Nanobody variants against the Mll2156 protein

The target was the Mll2156 protein from Alphaproteobacteria: MGLAPVTGSPDSAPIVKTVAIDAAPAEVWHMLTMPAMIPQWMSDEGLTVSLEGHAGGAVVIRGLLHGMAFENRGIVRAFQPERVFSYSYWSTLSASRLADVPENHTRVSFALTAANGGTLLTLTLSDFAEPAIRPHANLYWGPTLQILKAVCERR

The starting nanobody, numbered sequentially along its chain, was: EVQLVESGGGVVQPGGSLRLSCAASGFTFKDHGMSWVRQAPGKGPEWVSSINKILGFLLYADSVKGRFTISRDNSKNTLYLQMNSLRPEDTALYYCAKEFSHYSYIDYSSQGTLVTVSS

Predicted starting complex, target first:
Amino acid sequence: MGLAPVTGSPDSAPIVKTVAIDAAPAEVWHMLTMPAMIPQWMSDEGLTVSLEGHAGGAVVIRGLLHGMAFENRGIVRAFQPERVFSYSYWSTLSASRLADVPENHTRVSFALTAANGGTLLTLTLSDFAEPAIRPHANLYWGPTLQILKAVCERR
Amino acid sequence: EVQLVESGGGVVQPGGSLRLSCAASGFTFKDHGMSWVRQAPGKGPEWVSSINKILGFLLYADSVKGRFTISRDNSKNTLYLQMNSLRPEDTALYYCAKEFSHYSYIDYSSQGTLVTVSS
């Protein structure tokens, strides 16, 4: 018996995760926002990223899930260098259930605070487009933030 | 076809230890990252630990750091989780997963192995 479908979790509750990174905010910002750098930490499978670095800009993340292509399409919601990067997105993985309209976007927000010679990075996940996204996002972002920390600290 | 078979669960007292195993087949084991995930009764799945493919890092959730150790033996296609200083909140069905990606953990059918820490 495999993992059960997610049950019992509140659909609307945000997920907040915090990681301390021993690197300056400028270095963390570079890893978070440069399209060439994002694939180094965001997935074990290849990604391509297009990002217009301003509020209202487009963000597109393309990748593979077990050999099947997917695409997250979205809008930059905040782009405050070294302080806040936020975007909202719809995924082709939801295409059979949800149209790509802003009401069906899930929100990802990164906040950076300088602390103790490094950076405190806070991820907030919210506005989950459908119930299944929340538990998957919670499971995905735990190790992913640790990878981001590790990549930043090598540089 | 990817197959993952977990074993080593059981009933232990608080403070006890267990070692979980995950036998893997259907892919080139050494070329992929691997994760442990658990699901306690009435809760959603929770990430526990990973070996990251790209960087080879050993990663742990805060709730298990210092108590759990992930390891692998590529010659045996086997992933391990050594669990020490077990607590009642570690009670869960434990699963391993190939490559921790956005949706990959639900694509693998496995039975998991049950760990019960009585208190």

All structures and changes in binding were computed, not measured.

The first candidate combined p.Phe100Leu and p.His102Glu in the binder's CDR3. Phe100 had rested on target Leu139, while His102 only grazed target Tyr89, His136 and Tyr140. The calculation strongly favored the pair, and it became the current lead. Leu100 still met Leu139, and Glu102 hydrogen-bonded to target Tyr89 and Trp141 while fitting against Ala137, Tyr140 and Trp141. A carboxylate probably suited these aromatic hydrogen-bond donors, although neither mutation was tested alone.

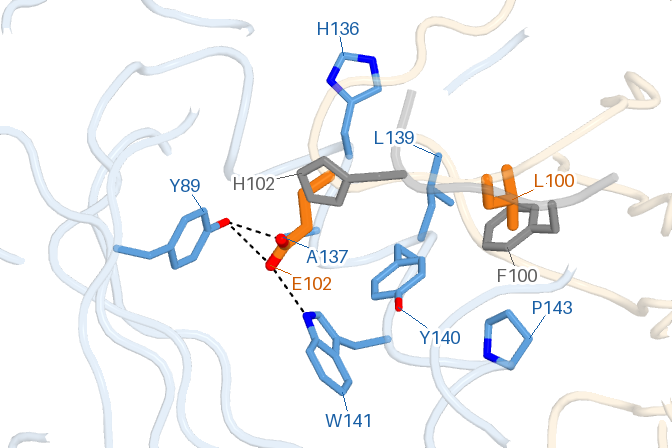
Mutations p.His102Glu and p.Phe100Leu near target Tyr89, Leu139 and Trp141, with old side chains gray, new ones orange and target residues blue. Only one of the repeated predictions is pictured each time, with dashes for its possible hydrogen bonds; the discussion ignores those that don't recur across predictions.

In CDR2, p.Ile54Lys replaced an isoleucine that lay against target Asp44 and bonded to it through the main chain. This candidate was more likely to bind, by the model, and was carried forward. Lys54 kept those contacts and added hydrogen bonds to the target backbone at Pro39, Ser43 and Glu45. Its long, positively charged side chain presumably suited the carbonyls of this acidic stretch.

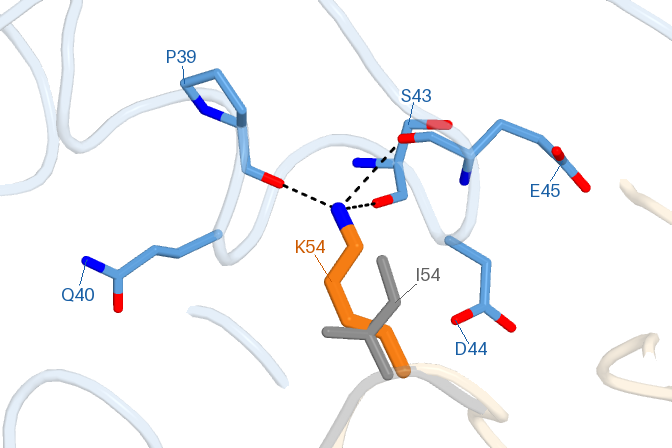
Mutation p.Ile54Lys beside target Pro39, Ser43, Asp44 and Glu45.

Next came p.Phe57Leu in CDR2 with p.Glu99Gln and p.Ser104Glu in CDR3. Phe57 had covered target Ile147, Ala150, Val151 and Arg154. Glu99 had contacted target Leu65 and His66 but sat near the like-charged Glu45, and Ser104 had brushed target His136. The combination was superior by the score and became the current lead. Gln99 hydrogen-bonded to the target backbone at Leu64 and His66, Leu57 and Glu104 made only glancing contacts, and binder Leu55 settled onto target Val151. Relief of charge repulsion was a plausible reason, but the individual effects were not separated.

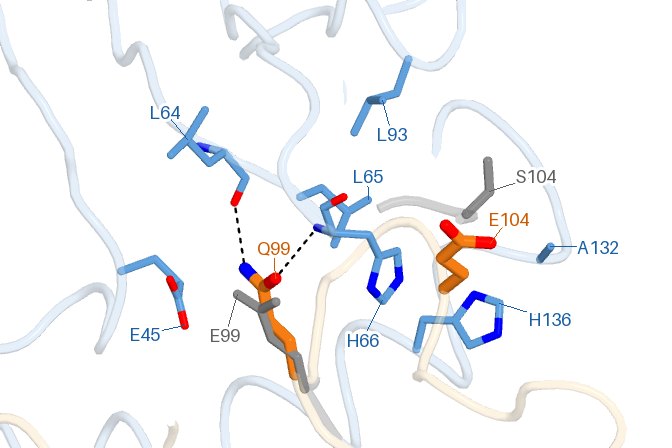
Mutations p.Glu99Gln and p.Ser104Glu with target Glu45, Leu64, His66 and His136.

The CDR2 mutation p.Asn52Thr changed a residue that leaned on target Ile147. Predicted binding was essentially unchanged, so the current lead stayed. Thr52 met the same isoleucine, suggesting that either small polar side chain could fill this space.

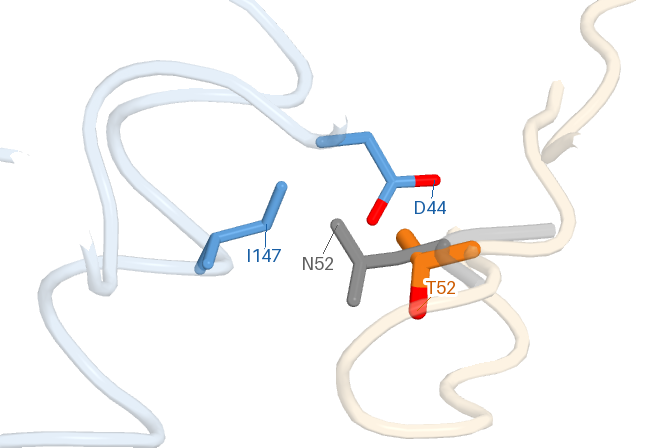
Mutation p.Asn52Thr near target Asp44 and Ile147.

Next door, p.Ile51Leu altered a residue in faint contact with target Asp44. The calculation had no real preference, and Ile51 was retained. Leu51 was just as peripheral, which probably explained why exchanging these similar side chains mattered so little.

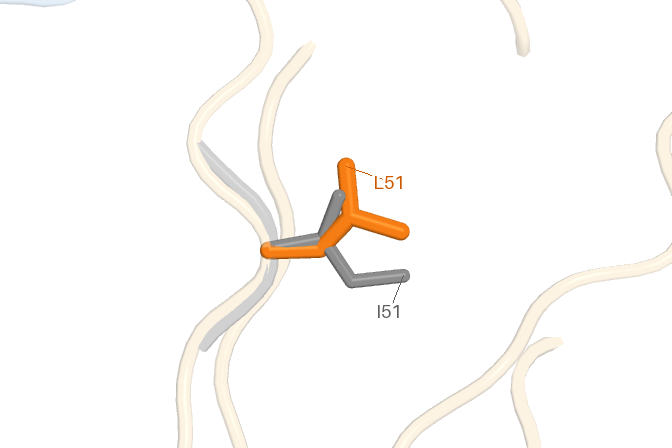
Mutation p.Ile51Leu, with no target residue close enough to be drawn.

Another candidate paired p.Leu59Ile, just past the CDR2 loop, with p.Tyr103Val in CDR3. Leu59 had touched target Pro143 and Ile147, and Tyr103 had spread across target Tyr89, Ser91, Leu93 and Ile133. The pair was predicted to destabilize the complex and was dropped. Ile59 kept its partners and added target Gln146, but Val103 reached only target Leu65 and Leu93. Hydrogen bonds from binder His32, Tyr60 and Gln99 also disappeared. Losing the broad aromatic ring may have been the main cost, though it was not tested separately.

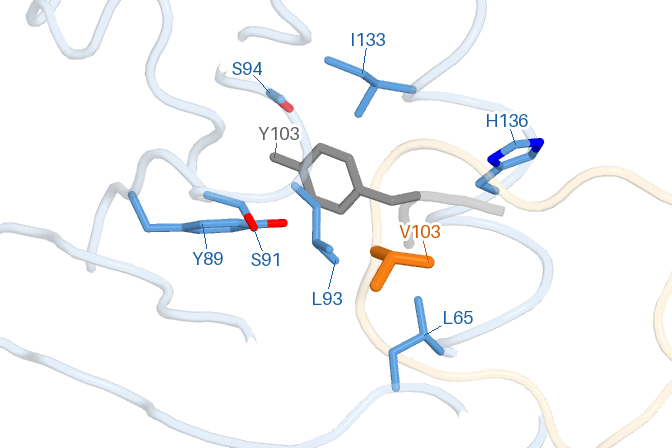
Mutation p.Tyr103Val among target Leu65, Tyr89, Leu93 and Ile133.

Further along CDR3, p.Tyr105Leu removed a ring that lay against target His136 and Leu139. The candidate was about level by the score and was not kept. Leu105 held on to His136 alone, so the ring's contact with Leu139 appeared dispensable.

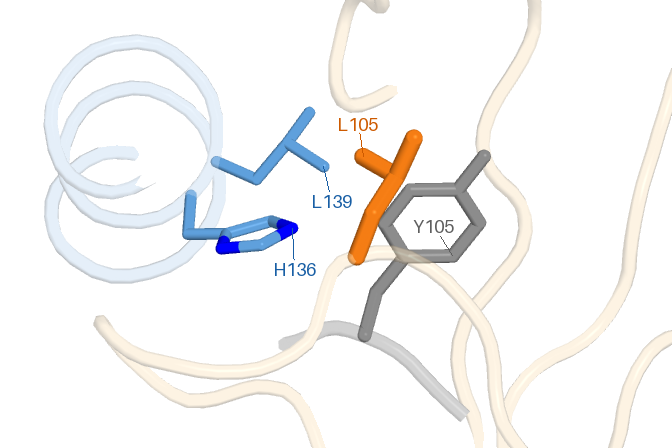
Mutation p.Tyr105Leu beside target His136 and Leu139.

The mutations p.Lys54Ser and p.Leu100Trp were made together. Lys54 had bonded to the target backbone at Pro39 and Ser43 and contacted Gln40 and Asp44, whereas Leu100 only skimmed target Leu139, Tyr140 and Pro143. By the model, this candidate was far less likely to bind than the current lead. Ser54 bonded only to Asp44, Trp100 rested on Leu139, and binder His32 and Gln99 lost hydrogen bonds. Serine was probably too short to replace lysine, although the bulky tryptophan could also have disturbed CDR3.

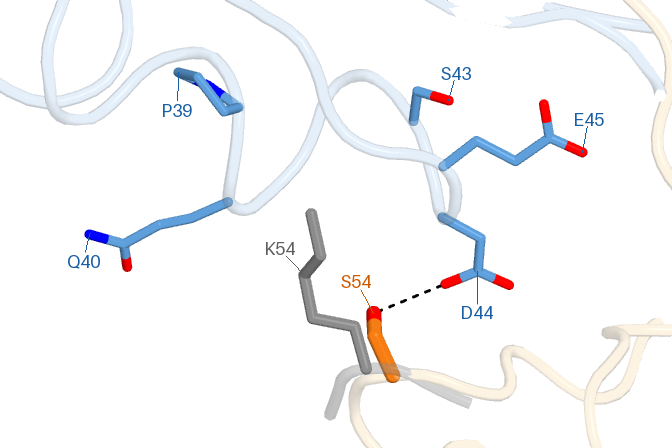
Mutation p.Lys54Ser with target Pro39, Gln40, Ser43 and Asp44.

At the base of CDR2, p.Ser50Trp enlarged a residue that scarcely reached target Pro143. It was strongly disfavored by the calculation and discarded. Trp50 met target Ile147, but binder Asn52 lost that same partner, binder Trp47 left target Gln146, and the Lys53 backbone lost its bond to target Asp44. The indole seemed to crowd out its neighbors in a space better suited to a small residue.

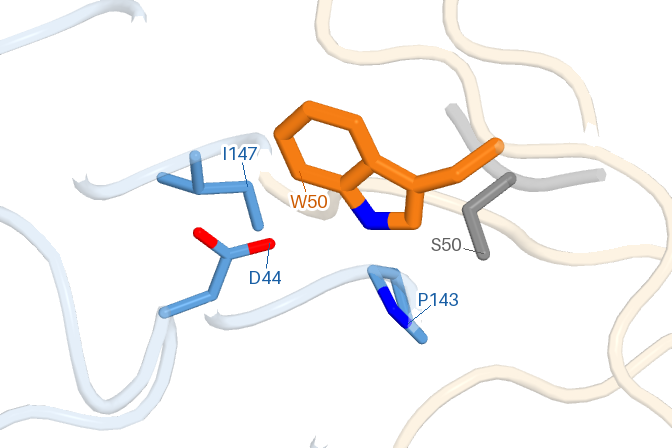
Mutation p.Ser50Trp near target Asp44, Pro143 and Ile147.

A broader change to CDR2 combined p.Asn52His, p.Lys54Tyr and p.Leu55Gln. Asn52 and Leu55 had touched target Ile147 and Val151, respectively, and Lys54 had engaged the target stretch from Pro39 to Asp44. The result was inferior to the current lead by the score. His52 added contact with Asp44, and Gln55 hydrogen-bonded to target Arg154 and the backbone of Gln40, but Tyr54 lacked the bonds to Pro39 and Ser43. Loss of the lysine amine may have outweighed the gains, though any of the mutations could have contributed.

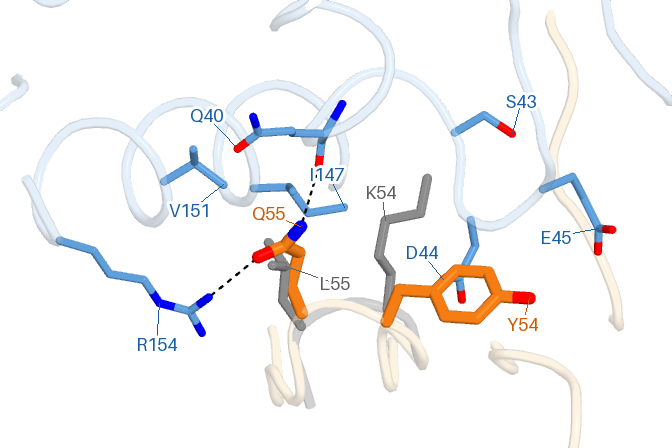
Mutations p.Lys54Tyr and p.Leu55Gln with target Gln40, Asp44, Val151 and Arg154.

In CDR1, p.Gly33Arg put a side chain on a residue whose backbone hydrogen-bonded to target Asp44. It was predicted to destabilize the complex greatly, and glycine stayed. Arg33 formed a salt bridge with Asp44, but the backbone bonds from binder positions 33 and 53 to that aspartate vanished, as did the bond from His32 to target Glu45. Complementary charge apparently could not replace the close approach that glycine allowed.

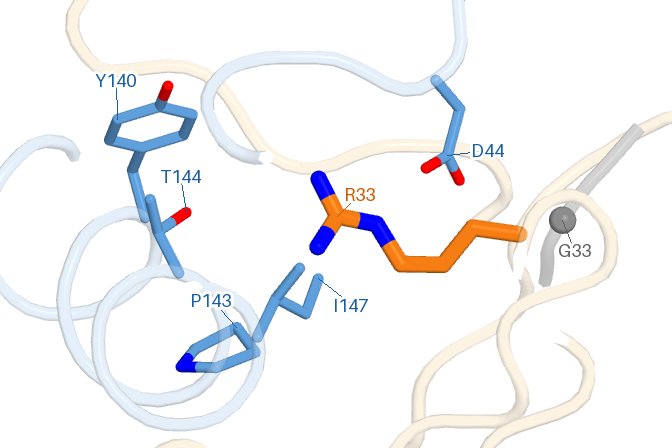
Mutation p.Gly33Arg beside target Asp44, Tyr140 and Ile147.

The next candidate carried p.Leu59Phe and p.Tyr105Ile. Leu59 had sat on target Pro143 and Ile147, and Tyr105 on target His136 and Leu139. The model found it about as likely to bind as the current lead, which remained in place. Phe59 lay along the target helix at Gln146, Ile147 and Ala150, while Ile105 only brushed target His66 and His136. Both positions seemed tolerant of other hydrophobic residues, although a gain and a loss might have cancelled.

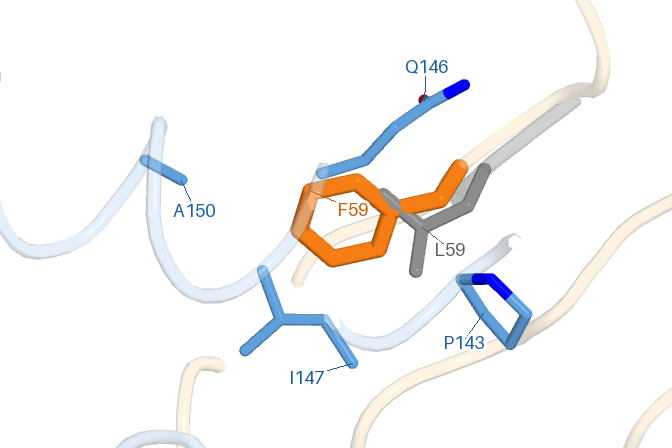
Mutation p.Leu59Phe with target Pro143, Gln146, Ile147 and Ala150.

Back in CDR3, p.Tyr103Phe accompanied p.Glu104Asp. Tyr103 had occupied the target patch of Tyr89, Ser91, Leu93 and Ile133, and Glu104 had lightly touched target His66 and His136. The calculation disfavored the pair, and it was set aside. Phe103 kept the same partners and Asp104 gained hydrogen bonds to both histidines, so the local contacts did not explain the result. The cost may have arisen elsewhere, as binder His32 parted from target Glu45, and Gln99 from target Leu64 and Leu65.

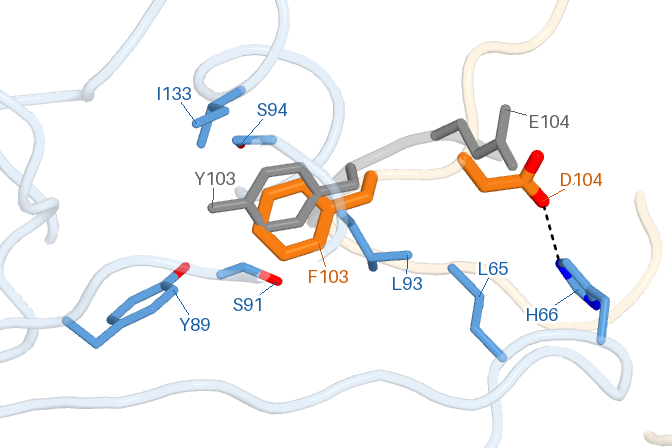
Mutations p.Tyr103Phe and p.Glu104Asp near target His66, Tyr89, Leu93 and Ile133.

Then p.Lys53Arg in CDR2 was joined with p.Gln99Leu. Lys53 had bonded to target Asp44 through its main chain, while Gln99 had bonded to the target backbone at Leu64 and His66 and leaned on Leu65. Binding was less likely, by the model, and neither mutation was kept. Arg53 preserved the main-chain bond, but Leu99 hardly reached His66. Leucine's inability to form side-chain hydrogen bonds was a likely cause, though an effect of the arginine could not be excluded.

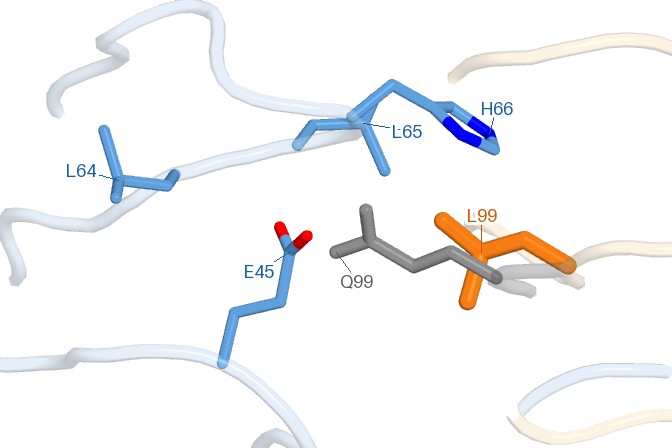
Mutation p.Gln99Leu beside target Glu45, Leu64, Leu65 and His66.

The pairing of p.Ile51Asn with p.Ser101Met changed a CDR2 residue that grazed target Asp44 and a CDR3 residue that rested on target Leu65. By the score, it was inferior to the current lead. Asn51 made no consistent target contact, and Met101 reached target Ser43 as well as Leu65, while binder His32 and Gln99 again lost hydrogen bonds. Methionine may have displaced its neighbors, or asparagine may have unsettled the nanobody's own hydrophobic packing.

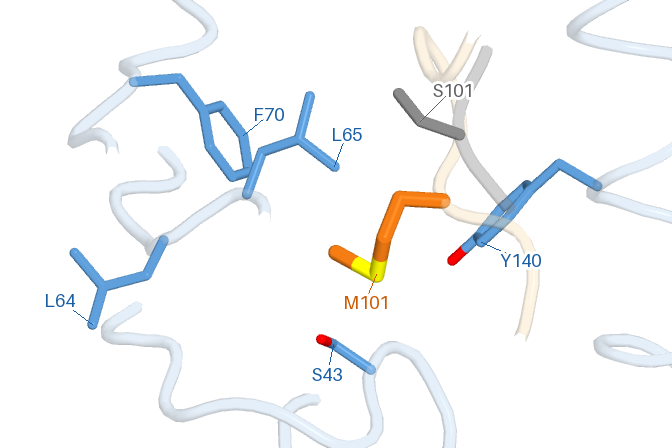
Mutation p.Ser101Met among target Ser43, Leu65, Phe70 and Tyr140.

The best design overall was the third candidate, carrying p.Ile54Lys, p.Phe57Leu, p.Glu99Gln, p.Phe100Leu, p.His102Glu and p.Ser104Glu. The calculation strongly favored it over the start, and its interface was predicted with confidence.

Its sequence was: EVQLVESGGGVVQPGGSLRLSCAASGFTFKDHGMSWVRQAPGKGPEWVSSINKKLGLLLYADSVKGRFTISRDNSKNTLYLQMNSLRPEDTALYYCAKQLSEYEYIDYSSQGTLVTVSS

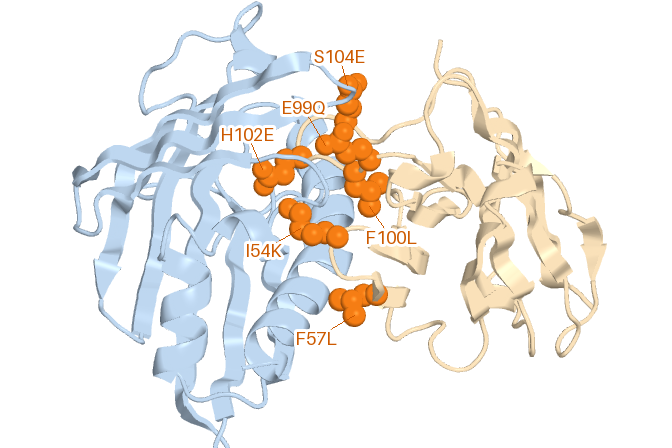
The whole final complex, with the target pale blue, the binder pale orange and side chains that differ from the start as orange spheres.

Taken together, the predictions favored a binder that fitted closely around the target's acidic Asp44 and Glu45, using His32, the backbones of Gly33 and Lys53, and a long, amine-tipped Lys54 that reached the neighboring target backbone. In CDR3 they favored a neutral amide at 99 for the target backbone at Leu64 and His66, a carboxylate at 102 for target Tyr89 and Trp141, and tyrosine at 103 for the patch around target Leu93, although these preferences came from combined mutations. Binder Val37, Pro45, Trp47, Leu55 and Leu59 supplied nonpolar cover for the target's helical surface from Pro135 to Val151. Positions 51, 59 and 105 accepted some other hydrophobic residues, and 52 accepted threonine. The predictions argued against bulk at 33 or 50 and, less directly, against an acidic or nonpolar residue at 99 or the loss of Lys54. New contacts were generally a poor trade when they came at the expense of the existing hydrogen bonds to target Asp44, Glu45 and Leu64.